# Nanobody substitutions against an enterococcal glucose transporter subunit IIA

An exposed methionine, the first of an adjacent pair in a surface loop, marked this site on the PTS glucose transporter subunit IIA from Enterococcus. The binder was a 119-residue nanobody, numbered here sequentially along its chain rather than by an antibody scheme. All structures and binding outcomes were computed predictions, and none was measured.

Target sequence: MFGFNRKRETIYMPVDGNVIELKEVSDPVFAQKMMGDGFAIIPTNDPVYSPVNGNVVSIFPTKHAIILKTTNGVDVLIHIGIDTVTLEGEGFDSRIKEGQNVTIGDCLTLVDREYLKMKGKNDTIIIVFPEHDGDIQVEKTGKYPQGEIIGSIK

Starting nanobody: QVQLVESGGGLVQAGGSLRLSCAASGSISRVYVMGWYRQAPGKQRELVAAINNKGITAYADSVKGRFTISRDNAKNTVYLQMNSLKPGDTAVYYCNLAQILRGRWYEYWGQGTQVTVSS

The predicted pose of the binder on its target:
């Protein structure tokens, strides 16, 4: 067998902000990896871009969450804010359609963070990989601009 | 297409015990989290305990060591055993299920059951 560096998939920063570990998220369901391994971002701006290459599987009716499937078939849940389902879609301006192909430069949604703040909602972006048995390797925490390489799916 | 039916609430003296049940019916994925939230008057709803499809559990700090969440796979039912109850545990307790089914996220809530702990 040829020893190959089989396709690892790169994770890109989806928004300007601070990368934090899941354990620092205030919602224990995410913090304790009950929905899978991943990371979170405290954003500093409103546009959220795809962190991976793949396609849009679903956009929640309330628009606060998106499921992507990577080119290698890995499901990605992008959950914006905590308890933001109760906003019933207000504050989210979706820029994608289900079935659409996406790349790392494609805007998924505009999040009105001022509106979320006015409604008392946390705007932390949570990115997890449900059903993925491998490791999600986040290189380091800290401040990064959109488009920066921040980790990989192994 | 999931229904959640809660039972087991009521009035109990401090130091007592109650067991809440939540039976889930409908199209339930192999990837889910079920659990309990509570809301006291004038307070925000808060997580109490949760369990996922792999049996991993999470608890609020205020209930660790006193409450135990468990699951009966055959009945699609989760239980919350609440021991050493305190007046501060008084709240409406809501069952919650979140799941990914066929690539889509769904979230469901029960109607709530009152737990009242008298001093």
């Amino acid at each position: 067998m040829f020893g190959f560096n089989r396709k690892r998939e790169t994770i890109y920063m989806p928004v300007d902000g601070n990368v934090i570990e899941l354990k620092e998220v205030s919602d224990p369901v995410f913090a304790q990896k009950m929905m899978g391994d991943g990371f979170a971002i405290i954003p500093t701006n409103d546009p959220v871009y795809s962190p991976v290459n793949g396609n849009v599987v679903s956009i929640f009716p309330t628009k606060h969450a998106i499921i992507l499937k990577t080119t290698n078939g890995v499901d990605v849940l992008i959950h914006i804010g905590i308890d933001t389902v109760t906003l019933e879609g207000e504050g989210f301006d979706s820029r994608i359609k289900e079935g659409q192909n996406v790349t790392i430069g494609d805007c998924l949604t505009l999040v009105d963070r001022e509106y979320l703040k006015m409604k008392g909602k946390n705007d932390t972006i949570i990115i997890v990989f449900p059903e993925h048995d491998g490791d999600i390797q986040v290189e380091k925490t800290g401040k990064y601009p959109q488009g920066e390489i921040i980790g990989s799916i192994k | 297409q999931v229904q959640l039916v809660e039972s087991g609430g009521g009035l109990v003296q401090a130091g007592g015990s109650l067991r809440l049940s939540c039976a889930a019916s409908g199209s339930i994925s192999r990837v889910y989290v079920m659990g309990w939230y509570r809301q006291a008057p004038g307070k925000q709803r808060e997580l109490v305990a949760a369990i996922n499809n792999k049996g991993i559990t999470a608890y609020a700090d205020s209930v660790k060591g006193r409450f135990t969440i468990s699951r009966d796979n055959a009945k699609n039912t989760v239980y919350l055993q609440m021991n050493s109850l305190k007046p501060g545990d008084t709240a409406v307790y809501y069952c919650n299920l979140a799941q990914i089914l066929r690539g889509r996220w769904y979230e469901y809530w029960g109607q709530g059951t009152q737990v009242t702990v008298s001093s």

In the starting model, the binder's Val33, Ala50 and Asn52 surrounded that methionine, target Met34. In CDR3, Ile100 and Trp105 lay against its neighbor Met35 and nearby hydrophobic residues, while Arg104 formed a salt bridge with target Glu98. Each trial modified the current lead, the best design up to that point.

## Trial 1: T57I and G103S

With T57I in CDR2 and G103S in CDR3, predicted binding moved upward from the starting design. Binder Gly103 had only grazed target Val57, Ser58 and Ile67, whereas serine offered a hydroxyl that hydrogen-bonded to target Lys69 and Asp75. Binder Ile57, like the threonine before it, merely brushed target Gln32 and Met34. The new polar contacts were a plausible source of the gain, but the trial could not apportion credit. Both substitutions were carried forward.

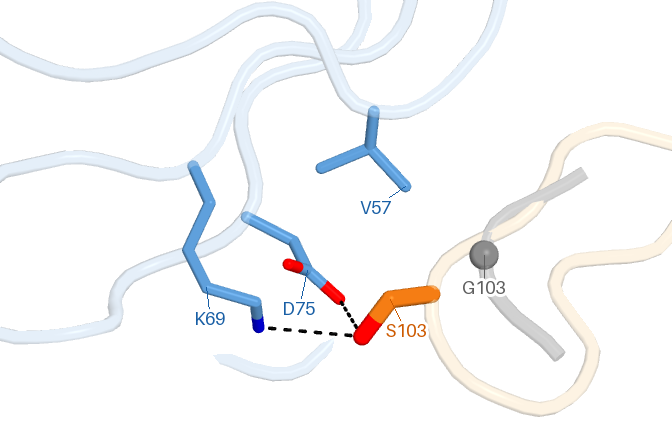
G103S near target Val57, Lys69 and Asp75, with the old side chain gray, the new one orange and target residues blue. Here and below, any dashes link polar atoms that lie close in one sampled model; a bond that most other predictions lack is treated as absent in the text.

## Trial 2: W105Y

Introducing W105Y in CDR3 gave much tighter predicted binding. Tyrosine kept tryptophan's contacts with target Phe60, Ala65, Ile67 and Leu77 but gave up Met35. Elsewhere, binder Arg45 gained a salt bridge to target Asp83, and binder Ala58 eased away from target Met34. The smaller ring may have fitted this hydrophobic patch better and let the framework settle closer. This design became the current lead.

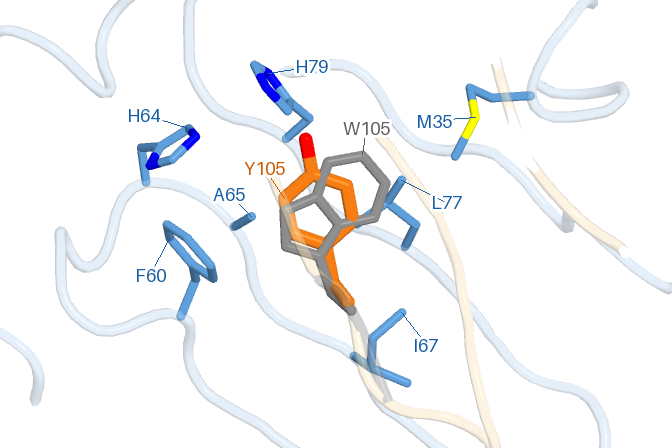
W105Y among target Met35, Phe60, Ala65, Ile67 and Leu77.

## Trial 3: K54D and Y105W

Together, K54D and Y105W severely compromised predicted affinity. Neither lysine nor aspartate at CDR2 position 54 made lasting contact with the target. The restored tryptophan regained target Met35 but lost Ala65 and Ile67. Framework contacts also disappeared, from binder Tyr37 to target Asp27, Gln44 to Gly120, and Arg45 to Asp83. This agreed with the previous trial's preference for tyrosine, although the charge reversal could have contributed. Neither substitution was kept.

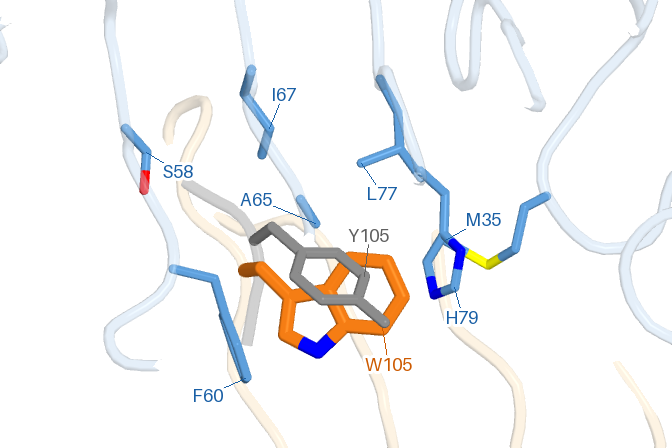
Y105W with target Met35, Phe60, Ala65, Ile67 and Leu77.

## Trial 4: A50L and I56V

With A50L and I56V in CDR2, modelled binding came out far weaker than for the current lead. Leu50 rested against target Met34 as alanine had, and Val56 remained peripheral. Meanwhile, binder Val33 lost target Val29, and hydrogen bonds broke between binder Tyr37 and target Asp27 and between binder Gln44 and the backbone of target Lys119. Leucine's bulk may have pushed the surfaces apart, though it was not tested alone. The pair was discarded.

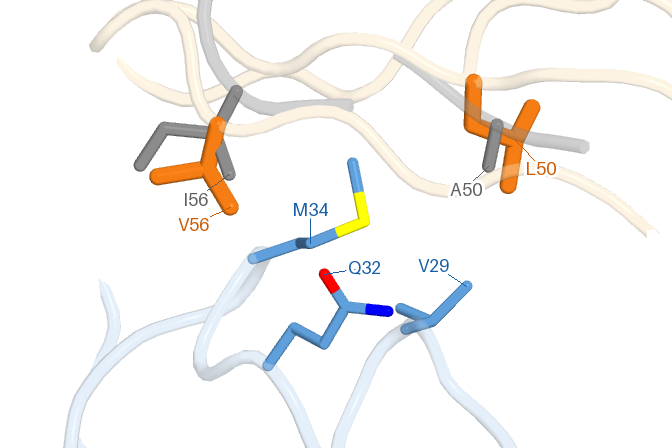
A50L and I56V beside target Val29, Gln32 and Met34.

## Trial 5: N52Y

In the model, N52Y in CDR2 strongly impaired recognition of the target. Asparagine had both touched target Met34 and hydrogen-bonded to its backbone, while tyrosine kept only the packing. Binder Ile56 and Tyr105 gained methionine contacts, but Val33 lost target Met35 and Leu47 lost target Val29. A short amide seemed better suited to reaching the backbone than a long aromatic side chain. Asn52 stayed.

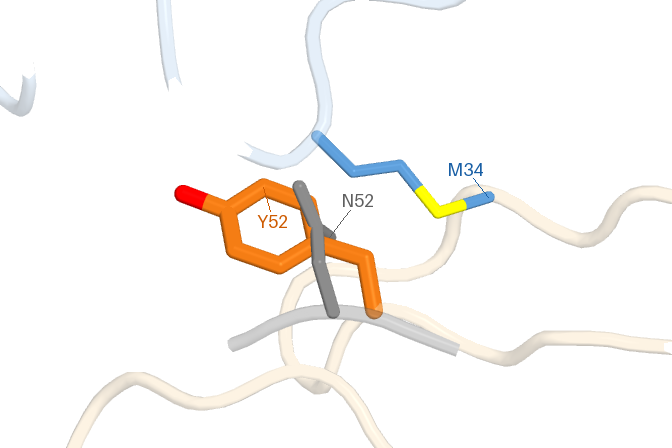
N52Y next to target Met34.

## Trial 6: Y106L

Versus the current lead, Y106L in CDR3 was predicted to bind about equally well. Tyrosine and leucine each only skimmed target Phe60, suggesting that the aromatic ring added little to the interface. The lead was unchanged.

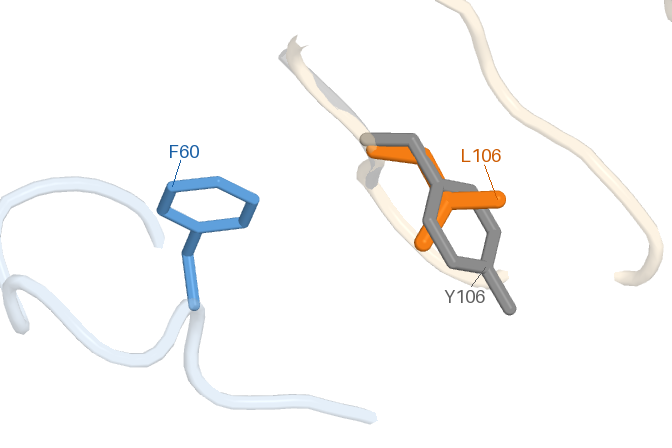
Y106L near target Phe60.

## Trial 7: Y106Q

After Y106Q, predicted binding moved neither clearly up nor down. Glutamine made the same glancing contact with target Phe60 as tyrosine, and binder Gln44 picked up a contact with target Lys121. With aromatic, aliphatic and polar side chains all tolerated, position 106 appeared to lie at the margin of the interface. Tyr106 was retained.

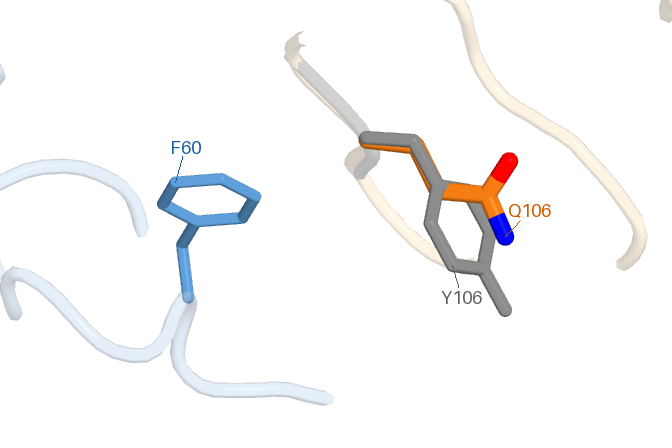
Y106Q near target Phe60.

## Trial 8: A50M and A58I

Introducing A50M and A58I in CDR2 gave much looser predicted binding. Met50 reached target Val29 as well as Met34, and Ile58 pressed against target Pro28, Val29, Gln32 and Met34, a region alanine had hardly touched. However, binder Tyr37 lost target Asp27, and binder Gln44 lost target Lys119 and Gly120. The added bulk probably bought local contact at the expense of the overall fit. Both alanines stayed.

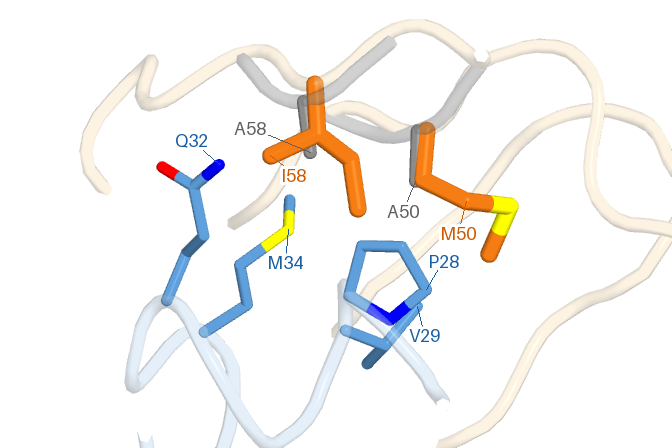
A50M and A58I with target Pro28, Val29, Gln32 and Met34.

## Trial 9: S103G and E107D

The CDR3 substitutions S103G and E107D sharply reduced predicted affinity. Gly103 made a backbone hydrogen bond to target Ser58 but gave up serine's bonds to Lys69 and Asp75. Binder Glu107 had lain against target Phe60 and Val85 while hydrogen-bonding to His64. Aspartate kept only Phe60, presumably because it was too short to span the rest. The binder's Tyr37 and Gln44 lost contacts too. The cost could not be divided between the substitutions, and both were dropped.

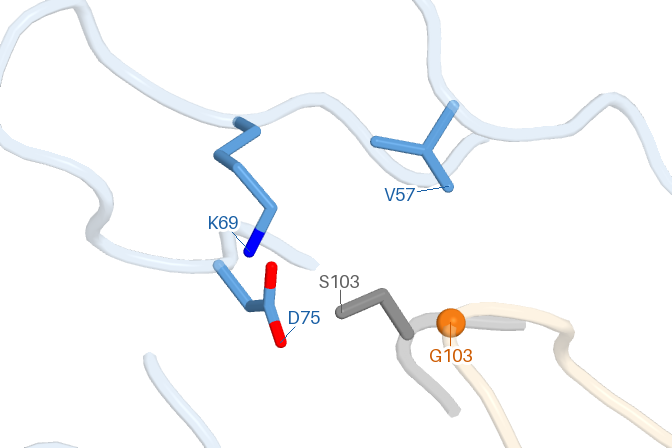
S103G beside target Val57, Lys69 and Asp75.

## Trial 10: V33M and S103G

With V33M in CDR1 and S103G, computed binding came out far weaker than for the current lead. Met33 kept valine's contacts with target Val29 and Met34 but lost Met35, while Gly103 again gave up target Lys69 and Asp75. The nanobody shifted on the target: its Tyr32 engaged Met34, Met35 and Pro130, while its Val31, Tyr37 and Gln44 lost contacts. Either the longer side chain or the missing hydroxyl could have unseated it. The lead stood.

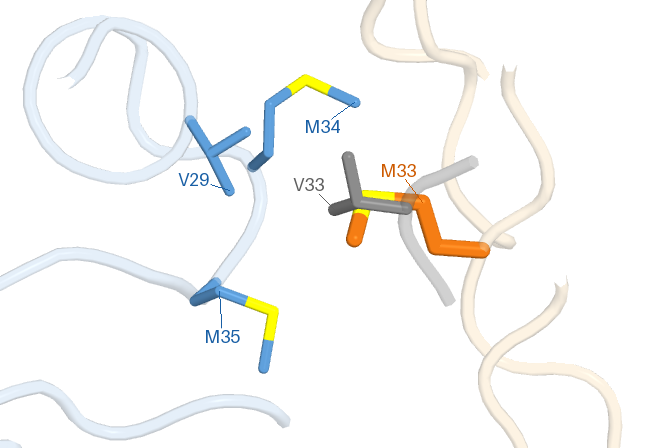
V33M with target Val29, Met34 and Met35.

## Trial 11: I100R

The model indicated that I100R in CDR3 greatly impaired recognition. Isoleucine had nestled against target Met35 and Pro130. With arginine, no reliable binding arrangement emerged, so its contacts could not be read. A long, charged side chain was probably hard to accommodate in this nonpolar spot. Ile100 was kept.

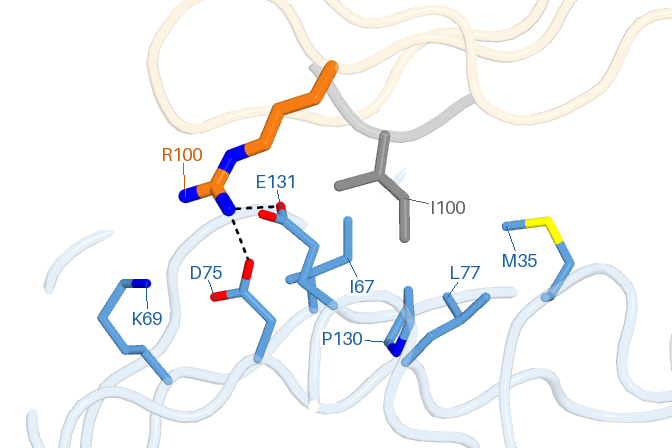
I100R with nearby target residues, including Met35, Ile67 and Pro130.

## Trial 12: I57T

Versus the current lead, the CDR2 reversion I57T was predicted to bind worse. Both side chains only brushed target Gln32 and Met34, and binder Ala58 even regained contact with Met34, so the contacts did not explain the decline. This single substitution did show that isoleucine was favored here, suggesting that T57I had contributed in the first trial. Ile57 stayed.

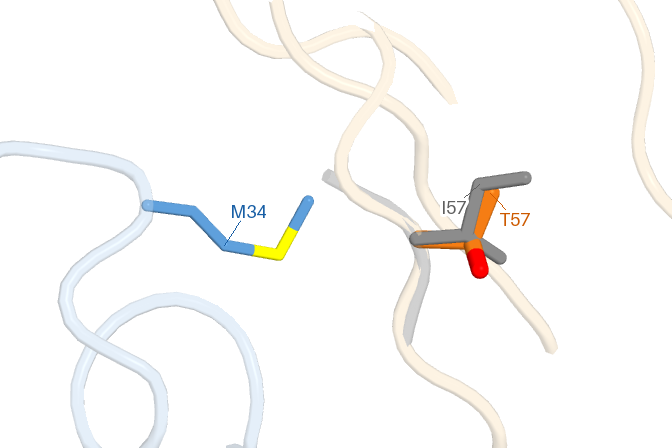
I57T near target Met34.

## Trial 13: A58F and E107T

After A58F and E107T, predicted binding moved steeply downward. Binder Phe58 leaned on target Pro28, while Thr107 lost target His64 and Val85 and scarcely reached Phe60. Binder Tyr105 gained target Met35, but the Tyr37 and Gln44 contacts again fell away. Crowding at position 58, lost reach at 107, or both could have been responsible. Neither substitution was adopted.

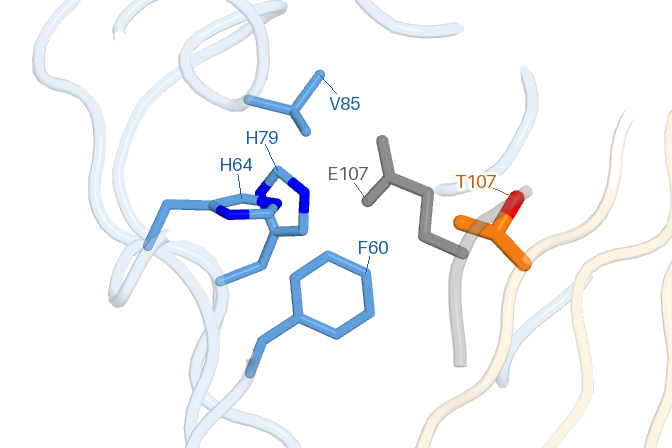
E107T with target Phe60, His64, His79 and Val85.

## Trial 14: S103Y

Introducing S103Y gave far looser predicted binding. Tyrosine lay against target Asp75 but made neither of serine's hydrogen bonds, and neighboring binder Arg104 lost its bond to the backbone of target Val57. A hydroxyl alone was apparently insufficient: carried on a large ring, it was probably out of position for Lys69 and Asp75. Ser103 was retained.

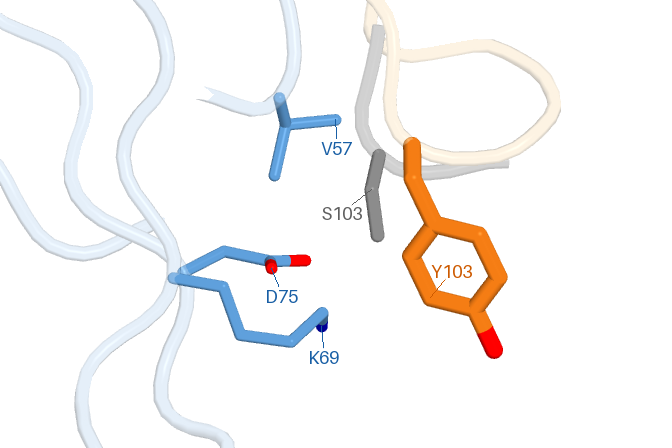
S103Y beside target Val57, Lys69 and Asp75.

## Trial 15: S103A and E107D

Combining S103A with E107D badly compromised predicted affinity. Alanine, close to serine in size but lacking the hydroxyl, only grazed target Val57, Ser58, Ile67 and Asp75. Binder Asp107 again lost target His64 and Val85, and the Tyr37 and Gln44 contacts were also lost. Small size at position 103 was not enough in this pairing, though E107D might have explained much of the drop. The lead was unchanged.

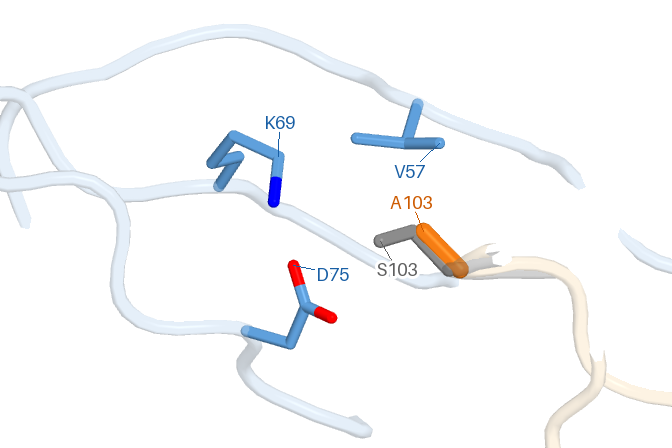
S103A beside target Val57, Lys69 and Asp75.

## The final design

The best design came from trial 2 and carried T57I, G103S and W105Y. It was predicted to bind far better than the starting nanobody, with a confidently modelled interface.

Final nanobody: QVQLVESGGGLVQAGGSLRLSCAASGSISRVYVMGWYRQAPGKQRELVAAINNKGIIAYADSVKGRFTISRDNAKNTVYLQMNSLKPGDTAVYYCNLAQILRSRYYEYWGQGTQVTVSS

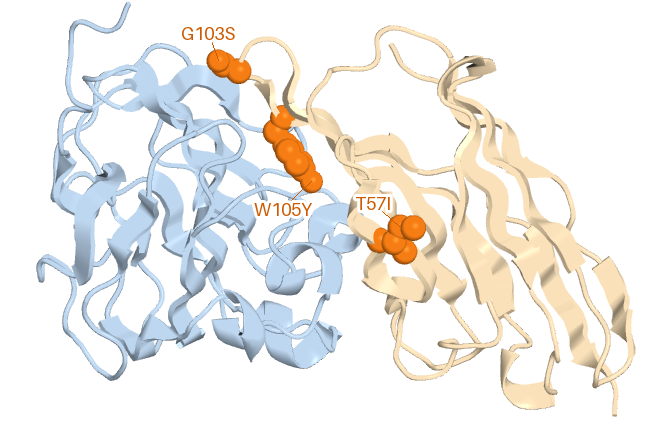
The final complex, with the target pale blue, the binder pale orange and side chains that differ from the start as orange spheres.

## What the target wanted from a binder

In CDR3, the predictions favored nonpolar Ile100 against target Met35 and Pro130, and tyrosine over tryptophan at 105, against target Phe60, Ala65, Ile67 and Leu77. They also favored well-placed polar groups: a short hydroxyl side chain at 103 for target Lys69 and Asp75, and glutamate's reach at 107 for target His64, although 107 was never changed alone. Binder Arg104, paired with target Glu98, went untested, and position 106 was tolerant.

Around target Met34, the predictions favored a backbone-binding asparagine at binder position 52 and, for unclear reasons, isoleucine at 57. Compact Val33, Ala50 and Ala58 also appeared preferable, on the evidence of paired substitutions only.

The framework carried part of the interface, with binder Tyr37 meeting target Asp27, Gln44 meeting Lys119 through Lys121, and Arg45 meeting Asp83. Losses there often accompanied weaker predicted binding. The predictions argued against disturbing those contacts, adding bulk around target Met34, placing arginine at binder position 100, or giving up the hydrogen bonds at 52, 103 and 107.